User: Which surface of the Streptomyces mini-circle protein does this 74-residue minibinder cover?

Target: MVTSPENRGSRLSGERGELLHALAEQRELLLIPVRGITDAQAAQRTTVSELTLGGIVKHLARGERVWAQIMLKGDGELPDGMLDLEQYRMTDGDTLAGLLEEYAAGARATEEAVAALPGLDRSVPLPRTPWSPPETVHWSARRILLHLIRETAQHAGHADIVREALDGANSTAQR

Starting binder: GALELVVEVFHKLRDNPGMTNAEMKEALEEAKAEIREVAASGEEGITEEELEELLRYAEVISAAFLYKHPPLQA

Co-folded model of the target and the binder:
């Protein structure tokens, strides 16, 4: 008895596929404002904000890896580097190309983690910090994906403005 | 104690959305000074290593607001 593969695949991949696609779209939008710039430009503050193009890529790359780990391990442990101050700016040894490679690797980790889960309703504890509320907060994998989508979309918007302030490039015109 | 001063940095930045970046940086330096003062008093037995960790936590909180990435457990 062979059932149609699309029936089984559609049910198992429907919501996951849509959320991963939405996230992938935000990653694509993020990458536009960083096209064709040098490492020096990527490290430059161009507005009154502390944000830089390279720092945004670095932070988002870290977030992809960290949240994939939180989702898969489910143990409440604080992932390495989640609280590193250096995640927000390019430091010695960073190149934009290297950070983009880390971002791509993080994106693959997210997709692999989501594929490995029994479902998006799996709930995991968030890591605790001194400023956490008394009760440990739990998020589903669905909530983690929504968080990644929001973080990526918001910082893609920041990157558009940081890039425009750098050299006038209009990221929207490149859609 | 000193840990409460770290938590107070989080609440101050969260509860005062009109603060400028300069005001946030000033609030961080004031909090770090208070944390150092509590550590120097000796009353809590804070080691030098623990002091550096507390100061770093205060910096992490400030960075979350300065780099426009919402704190996870607000």
């Amino acid at each position: 008895m062979v059932t149609s593969p699309e029936n089984r695949g559609s049910r198992l991949s429907g919501e996951r596929g849509e959320l991963l696609h939405a996230l992938a779209e935000q990653r694509e939008l993020l990458l536009i404002p960083v096209r064709g710039i040098t490492d020096a430009q990527a490290a430059q503050r161009t507005t009154v904000s502390e944000l830089t193009l390279g720092g945004i890529v670095k932070h988002l790359a870290r977030g992809e890896r960290v949240w994939a780990q939180i989702m898969l391990k489910g143990d409440g442990e604080l992932p390495d580097g989640m609280l590193d101050l250096e995640q927000y700016r390019m430091t010695d040894g960073d190149t934009l190309a290297g950070l983009l490679e880390e971002y791509a690797a993080g994106a693959r980790a997210t997709e692999e983690a989501v594929a490995a889960l029994p479902g998006l309703d799996r709930s995991v504890p968030l890591p605790r910090t001194p400023w956490s509320p008394p009760e440990t907060v739990h998020w589903s994998a669905r909530r983690i994906l929504l968080h990644l989508i929001r973080e990526t979309a918001q910082h893609a918007g920041h990157a558009d403005i940081v890039r425009e302030a750098l050299d006038g490039a209009n990221s929207t015109a490149q859609r | 104690g000193a840990l409460e001063l770290v938590v107070e940095v989080f609440h101050k930045l969260r509860d005062n959305p009109g603060m400028t970046n300069a005001e946030m940086k000033e609030a961080l330096e004031e909090a770090k000074a208070e944390i150092r003062e509590v550590a120097a008093s000796g009353e809590e037995g804070i080691t030098e290593e623990e002091l550096e960790e507390l100061l770093r936590y205060a910096e992490v909180i400030s960075a979350a607001f300065l780099y426009k990435h919402p704190p996870l457990q607000a």

Expert: It covers a surface of loops and helices. Binder helix 3 lies across target L83, L85, Y88, P130 and W131, helix 1 also meets that proline and tryptophan, and helix 2 reaches target E50. The binder's tail runs past target H59, W67 and H158. All structures and outcomes here are computed, with the predicted interface judged in place of any measurement.

User: With that design as the reference, meaning the best so far, I'm planning to introduce Q73V. What happens to binding?

Expert: Predicted binding stays put. Binder Q73, in the tail, hydrogen-bonds to target S132 and the backbone of target P127, whereas valine only grazes target L126. Those bonds appear dispensable, and the reference stands.

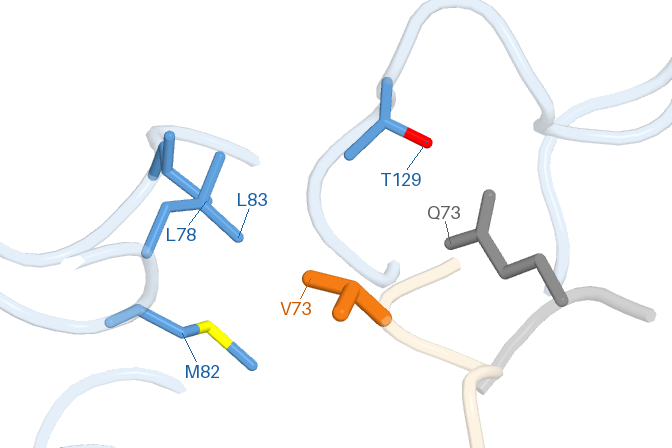
Q73V near target M82, L83 and T129, with the old binder overlaid on the new pose, the old side chain gray, the new one orange and target residues blue. In every panel, a dashed line is a polar contact in that particular model; the text goes by what most predictions agree on, which may be fewer bonds.

User: If Y67D were adopted, would it be worth keeping?

Expert: No, predicted binding declines. Binder Y67 on helix 3 rests against target E50, L51 and Y88. Aspartate keeps only the last, and binder V60 loses target W131. A short acid probably covers this patch poorly and may be unwelcome near the target's glutamate.

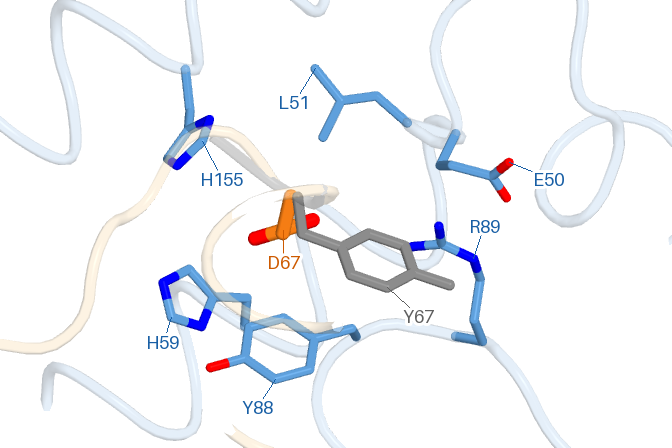
Y67D among target E50, L51 and Y88.

User: Would L3N with R56F make the binder better?

Expert: Probably not; it looks unchanged, so neither edit is kept. Binder position 3 in helix 1 touches target P130 either way. On helix 3, R56 only brushes target L85, while phenylalanine sits against target L83 and L85. Binder V6 and N21 gain contacts too, but these additions bring no evident benefit.

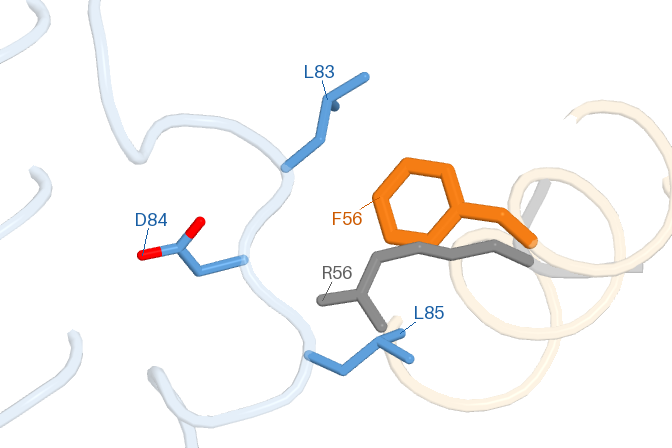
R56F beside target L83, D84 and L85.

User: Assess whether the candidate with R56H and P70E is likely to gain or lose affinity.

Expert: It is predicted to gain affinity, and becomes the reference. Binder H56 lies against target L85 and hydrogen-bonds to the backbone of target L83. In the tail, P70 has no lasting contact, but glutamate forms a salt bridge with target R150, despite the like charge of target E151 nearby. Either edit could be responsible.

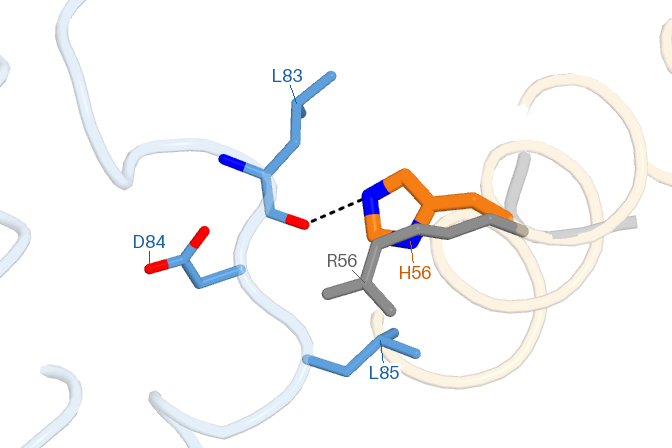
R56H beside target L83, D84 and L85.

User: Would V7T with L72Q tighten or loosen the grip on the target?

Expert: Loosen it greatly, by prediction, so both are dropped. In the reference, binder V7 on helix 1 touches target P130, while tail residue L72 meets target W67, M82 and P127 and bonds through its backbone to target W131. Both edits make nonpolar side chains polar, but the candidate cannot be placed reliably, so its contacts offer no explanation.

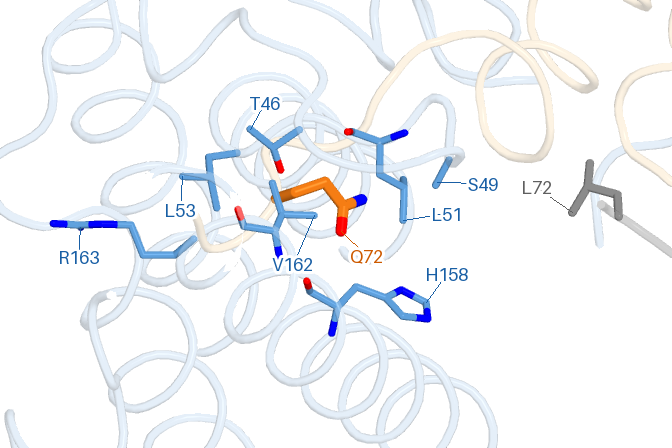
L72Q with the candidate overlaid on the earlier pose, showing target L51, L53 and H158.

User: I'm planning to introduce H69D. What happens to binding?

Expert: Predicted binding increases, and the edit joins the reference. Both residues at this tail position sit against target H59 and Y88, but aspartate adds a hydrogen bond to that tyrosine. The bond plausibly outweighs the nearby negative charge of target E151 and a lost contact between binder L72 and target M82.

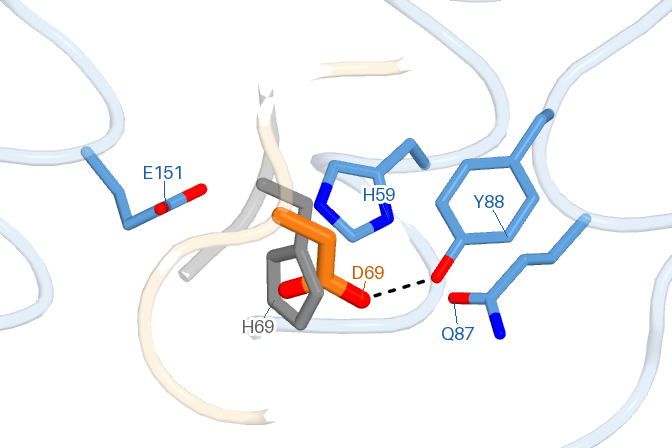
H69D among target H59, Y88 and E151.

User: If F10R and K25E were adopted, would they be worth keeping?

Expert: No, modelled binding declines. Binder position 10 on helix 1 still meets target W131, though arginine replaces an aromatic ring. On helix 2, K25E turns a salt bridge with target E50 into a meeting of like charges, while removing a similar conflict with target R45. Binder V60 also loses target L85. The charge reversal is a plausible cause, but it is not isolated.

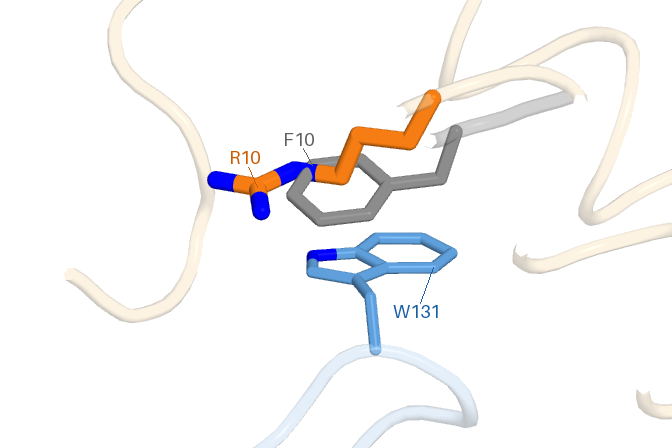
F10R beside target W131.

User: Would P71M with L72R make the binder better?

Expert: Probably not; the prediction looks unchanged, and the reference stays. Binder P71 touches target W67 and H147, and methionine keeps only the tryptophan. Binder L72 here touches target L83 and bonds through its backbone to target W131, whereas arginine finds no stable partner. Binder E70 gains contact with target E151, but why the losses cost so little is unclear.

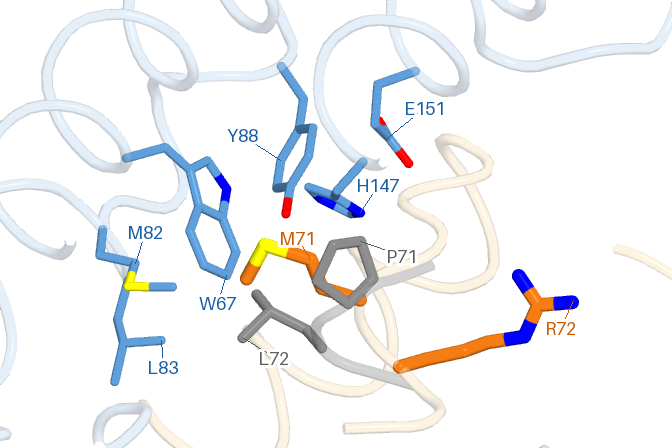
P71M and L72R near target W67, L83 and H147.

User: Is a candidate with Y57F and L66I likely to gain or lose affinity?

Expert: Likely neither; predicted affinity holds, and these helix 3 edits are left out. Binder F57 keeps the tyrosine's contacts with target L83, P130 and W131, suggesting the hydroxyl matters little. Isoleucine at 66 meets target E50 more fully than leucine does, while binder N21 loses a hydrogen bond to the backbone of target V48.

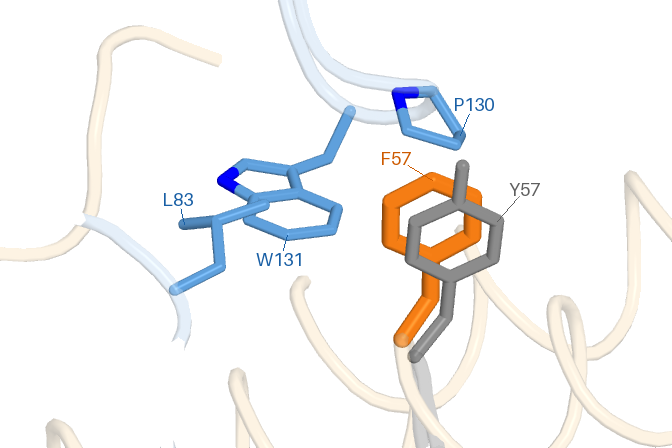
Y57F against target L83, P130 and W131.

User: Would E59I with I61F tighten or loosen the grip?

Expert: It is predicted to loosen sharply, so the reference stands. On helix 3, binder E59 rests on target L85 and binder I61 on target W131. No trustworthy placement emerges for the candidate. Phenylalanine might crowd the tryptophan, or losing glutamate might disturb the helix, but both are guesses.

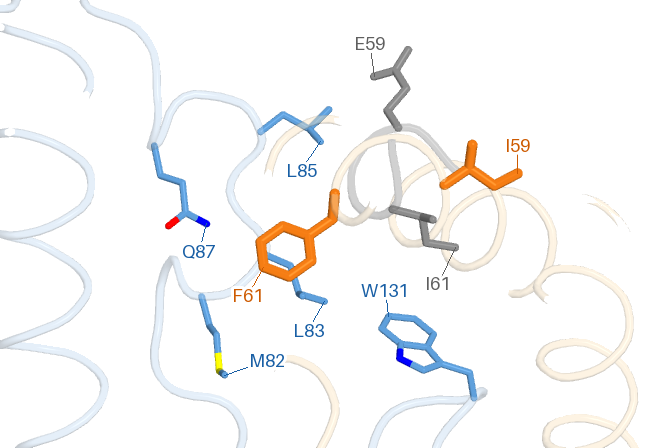
E59I and I61F with target L83, L85 and W131.

User: I'm planning to introduce E70Q and P71Y. What happens to binding?

Expert: Computed binding increases, making this candidate the reference. Binder Q70 trades the salt bridge with target R150 for a hydrogen bond, keeps one to target Q154, and bonds through its backbone to target E151. Where proline touches target W67 and H147, binder Y71 spans target W67, M82, L126 and W139 and hydrogen-bonds to the backbone of target P127. A large ring with a polar tip seems suited to that nonpolar pocket, though this pair alone cannot assign credit.

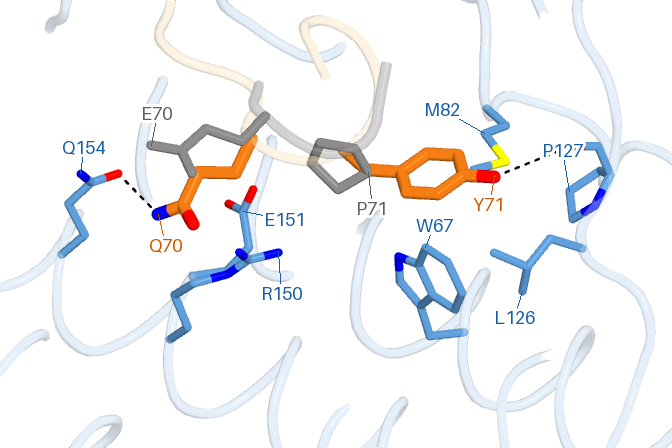
E70Q and P71Y among target W67, M82, L126, R150 and Q154.

User: If L72Q were adopted alone, would it be worth keeping?

Expert: Not especially; predicted binding barely changes, so leucine stays. Glutamine gives up the packing against target L83 and the backbone bond to target W131, only skimming that area. Binder Y71 loses its hydrogen bond, while binder V6 gains target W131. This tolerance casts suspicion on V7T in the earlier pair, although the tail has changed since.

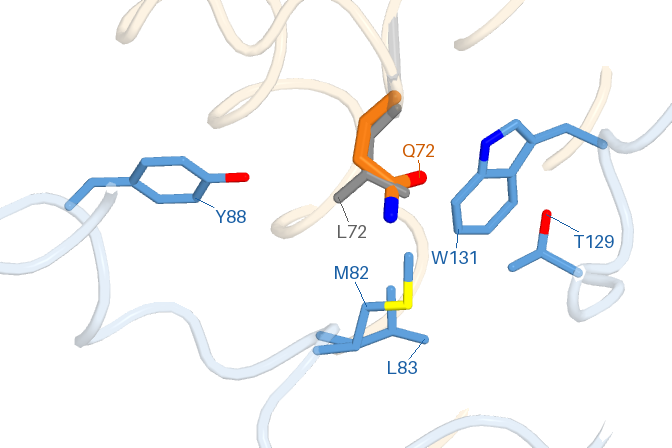
L72Q near target M82, L83, Y88 and W131.

User: Would Y57L with K68G make the binder better?

Expert: Probably not; it looks worse in the prediction, and neither is kept. Binder L57 still touches target P130 and W131. Binder K68, just past helix 3, lies against target L51 and H158, while glycine offers only a backbone hydrogen bond to target H155. Binder Q70 also stops packing against target Q154, though binder V7 gains target P130. Removing lysine's long chain may cost packing and slacken the tail, but the lost ring could matter too.

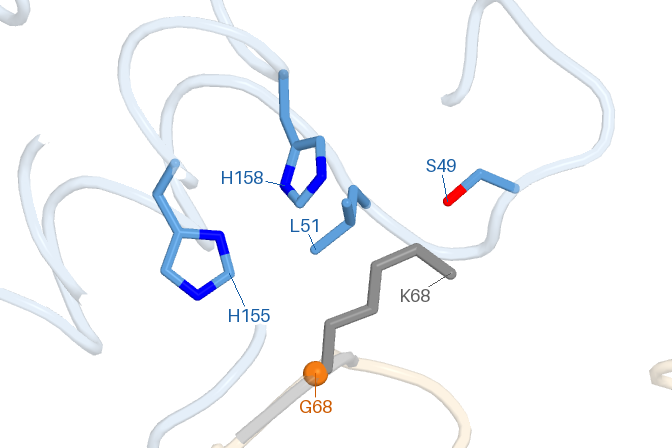
K68G near target L51, H155 and H158.

User: Assess whether S62A with Q70E is likely to gain or lose affinity.

Expert: Likely neither; affinity is expected to hold, and the reference is unchanged. Binder position 62 on helix 3 makes no consistent contact either way. Glutamate at 70 regains the salt bridge with target R150 but loses glutamine's hydrogen bonds. That apparently even trade suggests P71Y supplies most of the earlier gain.

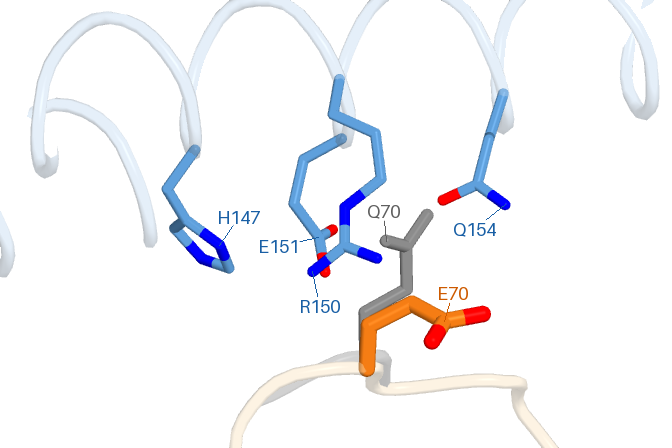
Q70E beside target R150, E151 and Q154.

User: Would L3V tighten or loosen the grip?

Expert: Neither, the prediction suggests, so leucine remains. Both side chains only graze target P130, consistent with this helix 1 position lying at the edge of the interface.

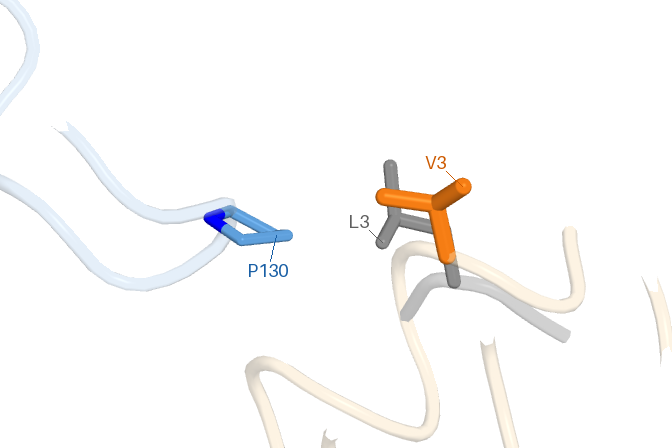
L3V beside target P130.

User: Which design is best overall?

Expert: The one carrying R56H, H69D, P70Q and P71Y, which is predicted to bind far better than the start, with a confidently modelled interface.

Its sequence: GALELVVEVFHKLRDNPGMTNAEMKEALEEAKAEIREVAASGEEGITEEELEELLHYAEVISAAFLYKDQYLQA

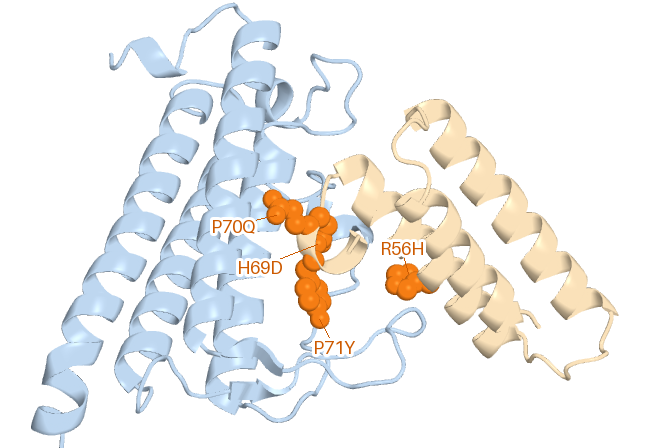
The whole final complex, with the target pale blue, the binder pale orange and side chains that differ from the start as orange spheres.

User: What does this target want from a binder?

Expert: The predictions favor a nonpolar face, made of binder F10, Y57, V60 and I61, around target W131 and its neighbors, with phenylalanine also acceptable at 57. They favor tyrosine over aspartate at binder 67, across target E50, L51 and Y88. In the tail, they favor a small hydrogen-bond acceptor at 69 for target Y88, glutamine or glutamate at 70 for target R150, and tyrosine at 71 for the pocket around target W67. Binder positions 3, 62, 72 and 73 look more tolerant.

Evidence from paired edits, which is less certain, supports binder H56 beside target L83, binder K25 opposite target E50, and binder K68 against target L51 and H158. The predictions argue against Y67D, F10R with K25E, and Y57L with K68G, and most strongly against V7T with L72Q and E59I with I61F.